Client: What is the target?

Consultant: A radical SAM protein from a Euryarchaeota archaeon, possibly just one domain of it. The site combines helical residues with loops bearing aromatic and arginine side chains.

Client: The binder is a nanobody, and both chains are numbered sequentially, without an antibody scheme.

Target: MKVVILDGYVDEPSNFGVPPYISPYPRYVAGAVRDAGHEWEYVTIDRVRAGHPVAGDLLVLISGPIVPGKYLRSLPISEKEIVHHASAFTGPRVFGGPLARFRYYDDSLIQPFDWVALRDLDAAVYDHLMTGEWTHRDKTMEEWDRWALLGADVVRDRTRFLPDAAD

Starting binder: QVQLQESGGGSVQAGGSLRLSCVASGSTDNIINMDWYRQAPGKQRELVAGINDEGFTLYGDFVKGRFTISRDNAKNTVYLQMDSLKPEDTAVYYCAALVGETGKKGKIYWGHGTQVTVSS

How are the variants judged?

Consultant: Structures and outcomes are all computed, not measured, with each change's effect inferred from how a model rates the predicted interface. Each variant is compared with the incumbent, the best design so far.

Client: What does L58Q+K104N do?

Consultant: Predicted affinity falls. Binder Leu58, in CDR2, rests against target Ile66, Phe102 and Tyr104, whereas polar glutamine only grazes the two rings. Binder position 104 keeps its backbone hydrogen bond to target His136, so lost hydrophobic packing is the likelier cause.

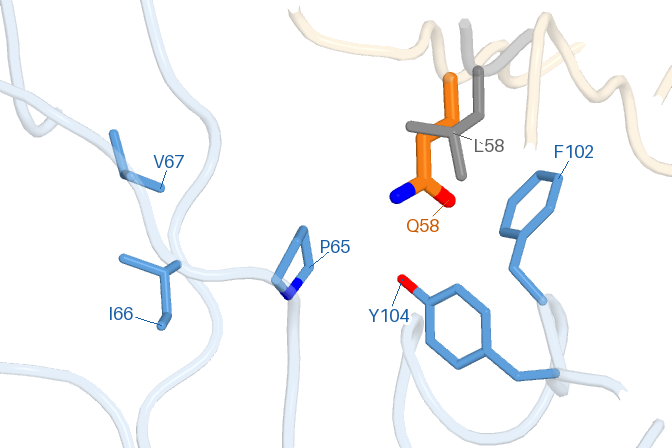
L58Q beside target Ile66, Phe102 and Tyr104, with the old side chain gray, the new one orange and target residues blue. Each close-up shows one of several predicted models, with close polar atoms joined by dashes; the text counts only contacts that most of the models share.

Client: And I32E+L58F+L98S?

Consultant: The modelled interaction gets much weaker, with no reliable pose. Three aliphatic contacts change at once, including binder Ile32 and Leu98 against target Leu118, so none can be singled out.

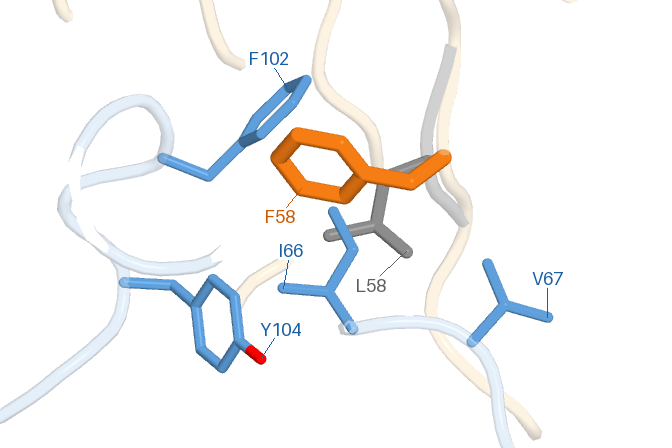
L58F, overlaid on the earlier design's pose, near target Ile66, Phe102 and Tyr104.

Client: What about N52A+E54D?

Consultant: Predicted affinity is essentially unchanged. In CDR2, alanine gives up most of Asn52's contact with target Phe102. Binder Asp54 gains a salt bridge to target Arg101 as binder Asp53 loses its own, apparently an even trade. The starting design remains the incumbent.

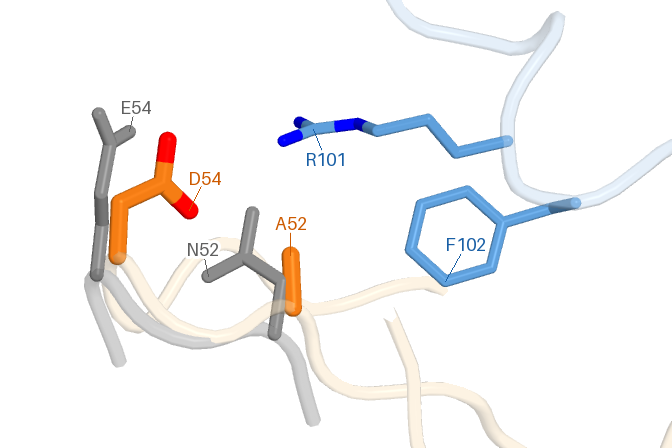
N52A+E54D with target Arg101 and Phe102.

Client: How does D53Q+E101S+I108D fare?

Consultant: Predicted affinity falls sharply, and the binder cannot be placed with confidence. Binder Asp53 pairs with target Arg101 and Arg119 in the incumbent, while binder Ile108 lies against target Arg103. Losing either role could be costly.

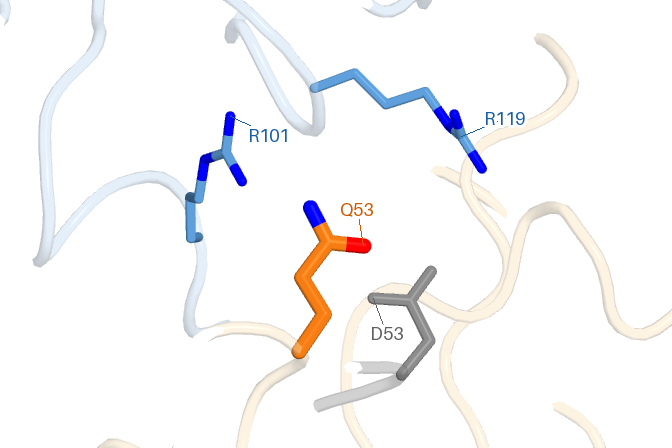
D53Q with target Arg101 and Arg119.

Client: What happens with N33T+G100A?

Consultant: Predicted affinity rises, making this the incumbent. In CDR3, alanine adds a methyl group that meets target Leu118 and His136, which glycine hardly reaches. In CDR1, threonine keeps Asn33's contact with target Phe102 but drops its hydrogen bond to the target Arg101 backbone. The added packing may explain the gain, though neither replacement is tested alone.

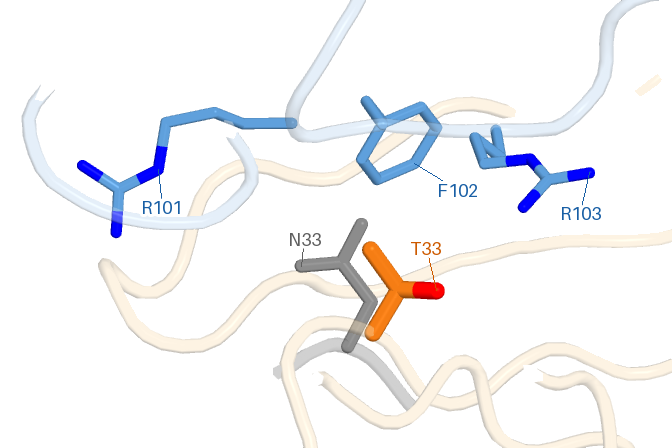
N33T with target Arg101, Phe102 and Arg103.

Client: And N52S+E54D+F56M?

Consultant: The modelled interaction gets stronger, and all three are carried forward. Flexible binder Met56 settles against target Phe102, which phenylalanine only brushes. Binder Ser52 keeps the contact with that ring, and Asp54 keeps the salt bridge that Glu54 makes to target Arg101 in the preceding incumbent. Binder Thr33 also bonds to that arginine's backbone, suggesting a closer fit overall.

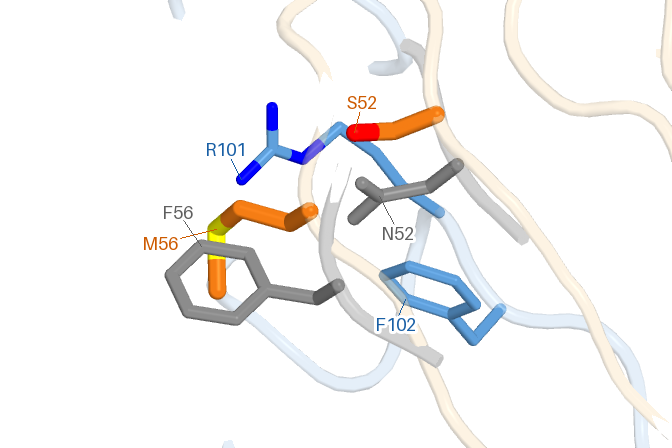
N52S+F56M with target Arg101 and Phe102.

Client: What comes of I32V+Y59E+K107T?

Consultant: Predicted affinity is higher, so this becomes the incumbent. The smaller binder Val32 still touches target Arg101 but leaves Leu118 and Arg119, and the other two positions make no lasting contact before or after. The contacts don't explain this gain.

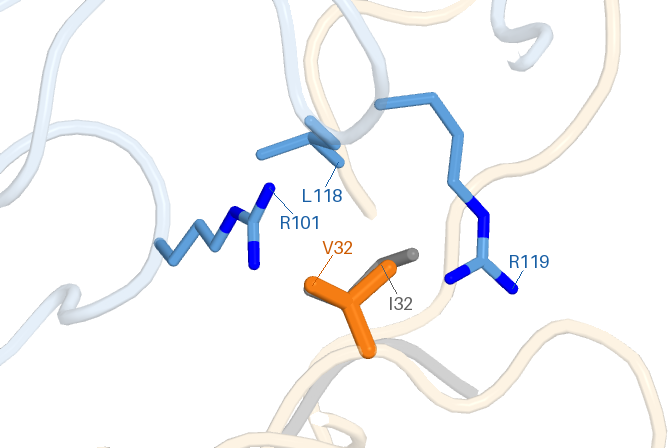
I32V with target Arg101, Leu118 and Arg119.

Client: What about I51V+L98F+K105S?

Consultant: Predicted affinity is much lower. Binder Lys105, in CDR3, stretches along target Asp114, Trp115 and Val116 and hydrogen-bonds to the backbones of Ile110 and Phe113. Of these, short serine reaches only Val116. Binder Phe98 adds contact with target Phe102 and Val51 changes little, which points toward the lost lysine.

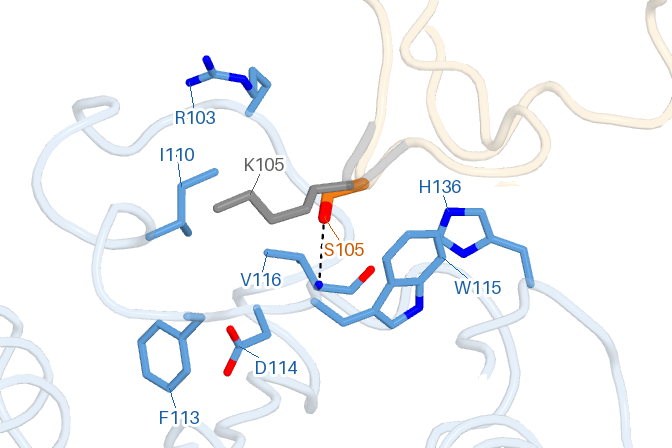
K105S with target Ile110, Phe113, Asp114, Trp115 and Val116.

Client: And D54E+L58P?

Consultant: The modelled interaction gets weaker. Binder position 54 keeps its salt bridge, and Pro58 touches the same three target residues as leucine. The contacts give no reason, though proline may strain the strand.

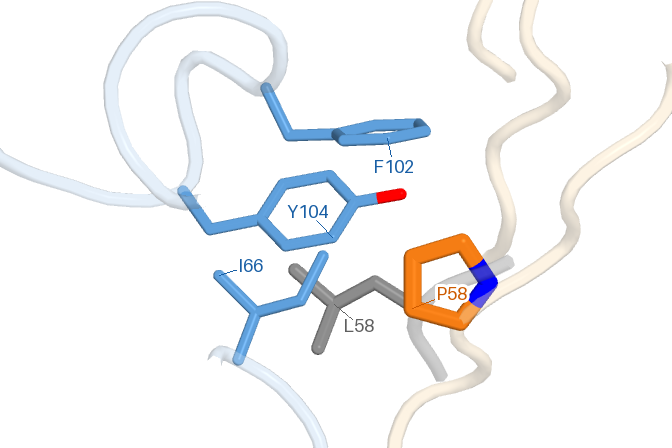
L58P with target Ile66, Phe102 and Tyr104.

Client: How does N30Q+K105R do?

Consultant: Predicted affinity falls. Binder position 30 stays marginal to target Arg119. Binder Arg105 retains lysine's charge and its bonds to target Ile110 and Phe113, but loses the Val116 contact and the backbone bond to Arg103. Its broader tip may fit less well.

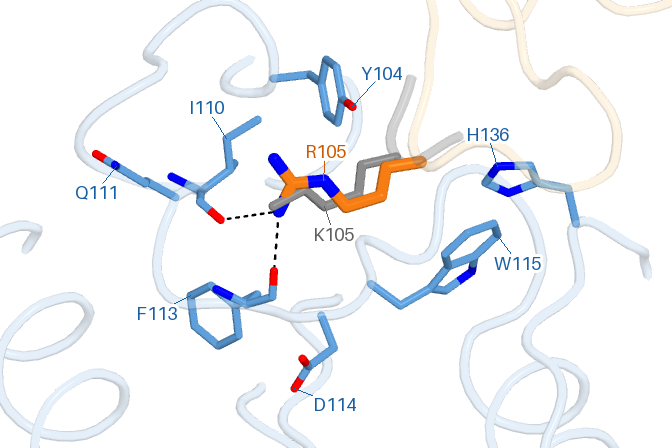
K105R with target Ile110, Phe113, Asp114 and Trp115.

Client: What of D29S+T33I+T102P?

Consultant: Predicted affinity is lower. Binder Ile33 lies against target Arg101 and Phe102 but lacks threonine's hydroxyl, and the bond to the Arg101 backbone disappears. That may outweigh the new backbone bond from binder Ser29 to target Arg119. Binder position 102 stays clear of the target.

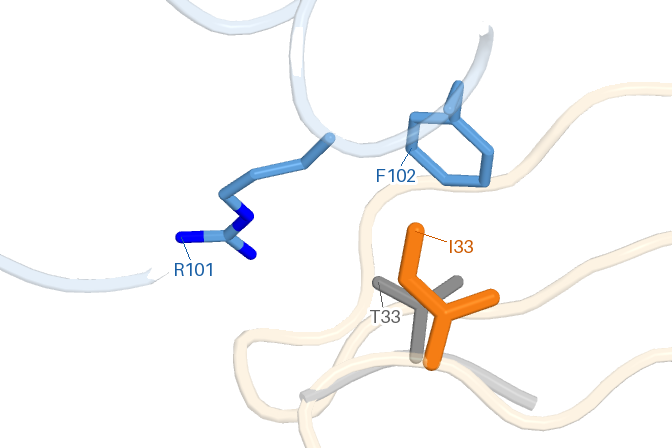
T33I with target Arg101 and Phe102.

Client: And T33Q+L58V+I108D?

Consultant: The modelled interaction gets weaker. Shorter binder Val58 misses target Ile66, and binder Asp108 loses isoleucine's contact with target Arg103, despite the complementary charge. Binder Gln33 bonds to target Tyr104 instead of the Arg101 backbone. Any of these could contribute.

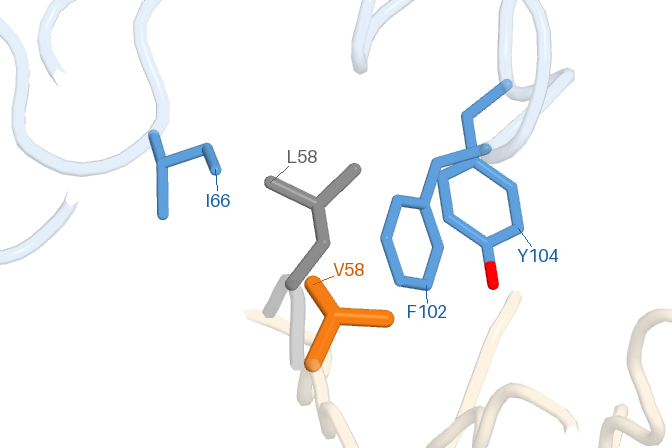
L58V with target Ile66, Phe102 and Tyr104.

Client: What does L98I+K105S do?

Consultant: Predicted affinity falls steeply. Binder Ile98 keeps target Leu118 but exchanges Arg101 and Arg103 for Tyr104. Binder Ser105 finds target Tyr104 and His136, yet again misses Ile110, Phe113, Asp114 and Trp115. Both serine variants suggest that reach matters here, although both also change Leu98.

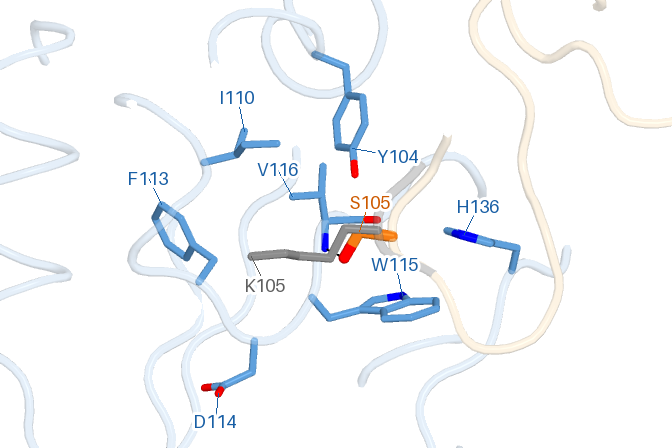
K105S with target Tyr104, Ile110, Phe113, Trp115, Val116 and His136.

Client: And D29E+D35I+K105M?

Consultant: Predicted affinity holds about level, and the incumbent stays. Binder Met105 loses lysine's hydrogen bonds but lies along target Tyr104, Trp115 and Val116, with a backbone bond to His136. Binder Ile35 gains contact with target Tyr105, while Glu29 stays peripheral. A long, slender side chain may suffice at binder position 105 without a charge, unless Ile35 is masking a loss.

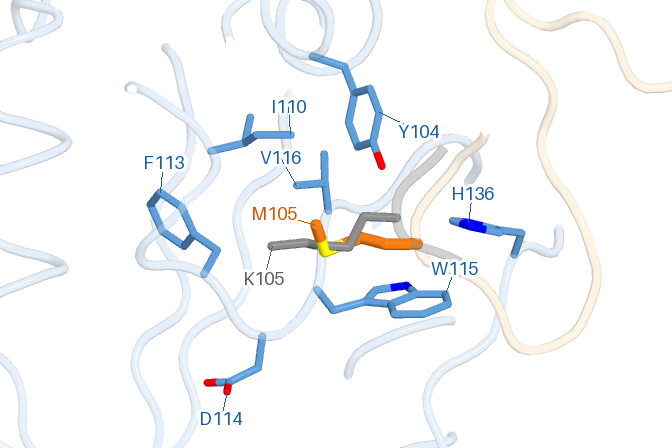
K105M with target Tyr104, Trp115, Val116 and His136.

Client: What about D54V+L58K+G103E?

Consultant: The modelled interaction gets far weaker. Binder Val54 forfeits the salt bridge to target Arg101. Binder Lys58 keeps leucine's partners and bonds to target Tyr104, but brings charge to a hydrophobic patch. With Glu103, CDR3 contacts also shift, and binder Lys105 loses its bond to target Ile110. The cost may be shared.

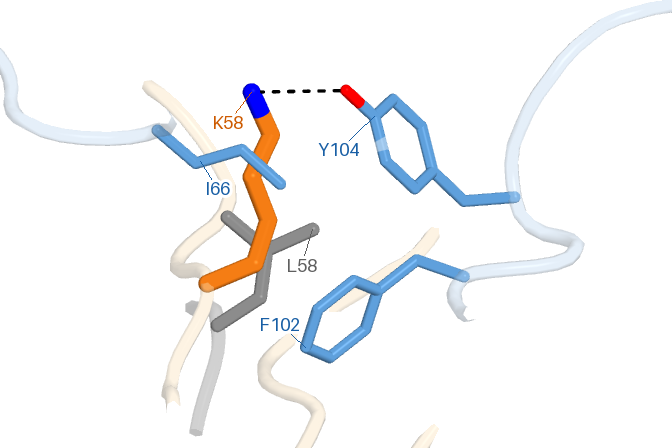
L58K with target Ile66, Phe102 and Tyr104.

Client: How does D35N+G50V+L98I fare?

Consultant: Predicted affinity is lower. Binder Val50 gains contact with target Phe102 and Asn35 stays marginal, but Ile98 loses target Arg101, perhaps because it branches closer to the backbone than leucine. The decline is smaller than with L98I+K105S, which supports a cost for that serine.

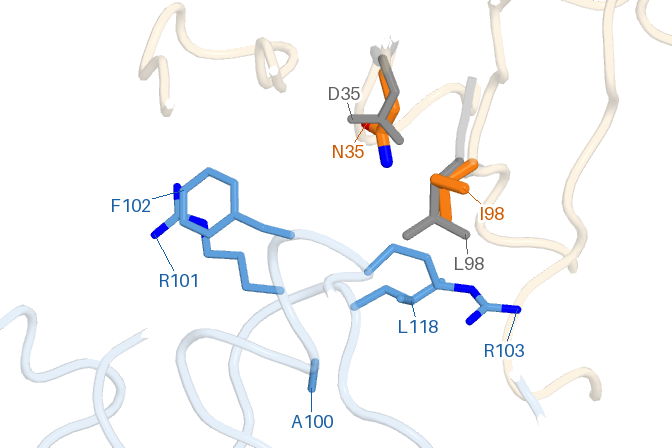
L98I+D35N with target Arg101, Phe102, Arg103 and Leu118.

Client: And V32T+D54P+G106E?

Consultant: Predicted affinity falls heavily, leaving no trustworthy pose. Binder Val32 and Asp54 both engage target Arg101 in the incumbent, and proline cannot form a salt bridge. Glutamate might also crowd the spot where binder Gly106 skirts target Arg103 and Leu118, but the cause is uncertain.

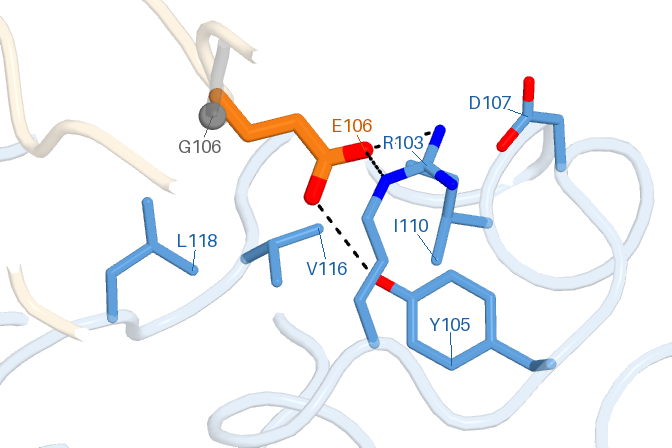
G106E with target Arg103, Asp107, Val116 and Leu118.

Client: What happens with D54Y+K104Y?

Consultant: The modelled interaction gets weaker. Binder Tyr54 leans on target Arg101 without aspartate's charge pairing, while binder position 104 keeps its backbone bond to target His136. The missing salt bridge is the likelier explanation.

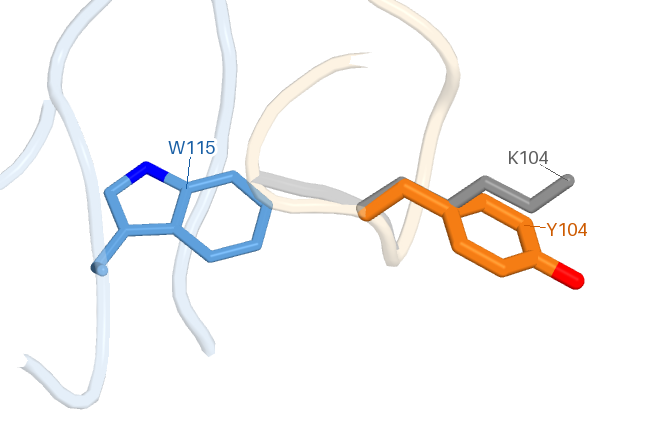
K104Y beside target Trp115.

Client: Which design is best overall?

Consultant: The one carrying I32V+N33T+N52S+E54D+F56M+Y59E+G100A+K107T. Its predicted affinity is far higher than the starting design's, and its interface is modelled with confidence.

Final binder: QVQLQESGGGSVQAGGSLRLSCVASGSTDNIVTMDWYRQAPGKQRELVAGISDDGMTLEGDFVKGRFTISRDNAKNTVYLQMDSLKPEDTAVYYCAALVAETGKKGTIYWGHGTQVTVSS

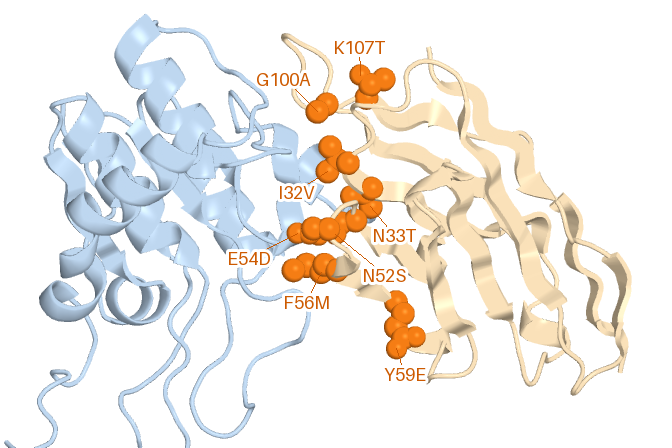
The whole final complex, with the target pale blue, the binder pale orange and side chains that differ from the start as orange spheres.

Client: So what does this target want from a binder?

Consultant: The predictions favor hydrophobic cover for target Ile66, Phe102 and Tyr104, supplied by binder Leu58 and Met56, with framework Tyr37 and Leu47 at Tyr104. They favor acidic residues at binder positions 53 and 54, facing target Arg119 and Arg101, and a small hydrogen-bonding residue, Thr33, for the Arg101 backbone. In CDR3, they favor Leu98, Ala100 and Ile108 against target Arg103, Leu118 and His136, plus a long, slender side chain at 105, lysine or possibly methionine, along target Trp115 and Val116.

Since the replacements come in groups, the cautions are inferences. The predictions argue against shortening binder position 105 to serine or broadening it to arginine, removing the acids at 53 and 54, putting aspartate at 108, and swapping either Leu58 or Leu98, even for another hydrophobic residue.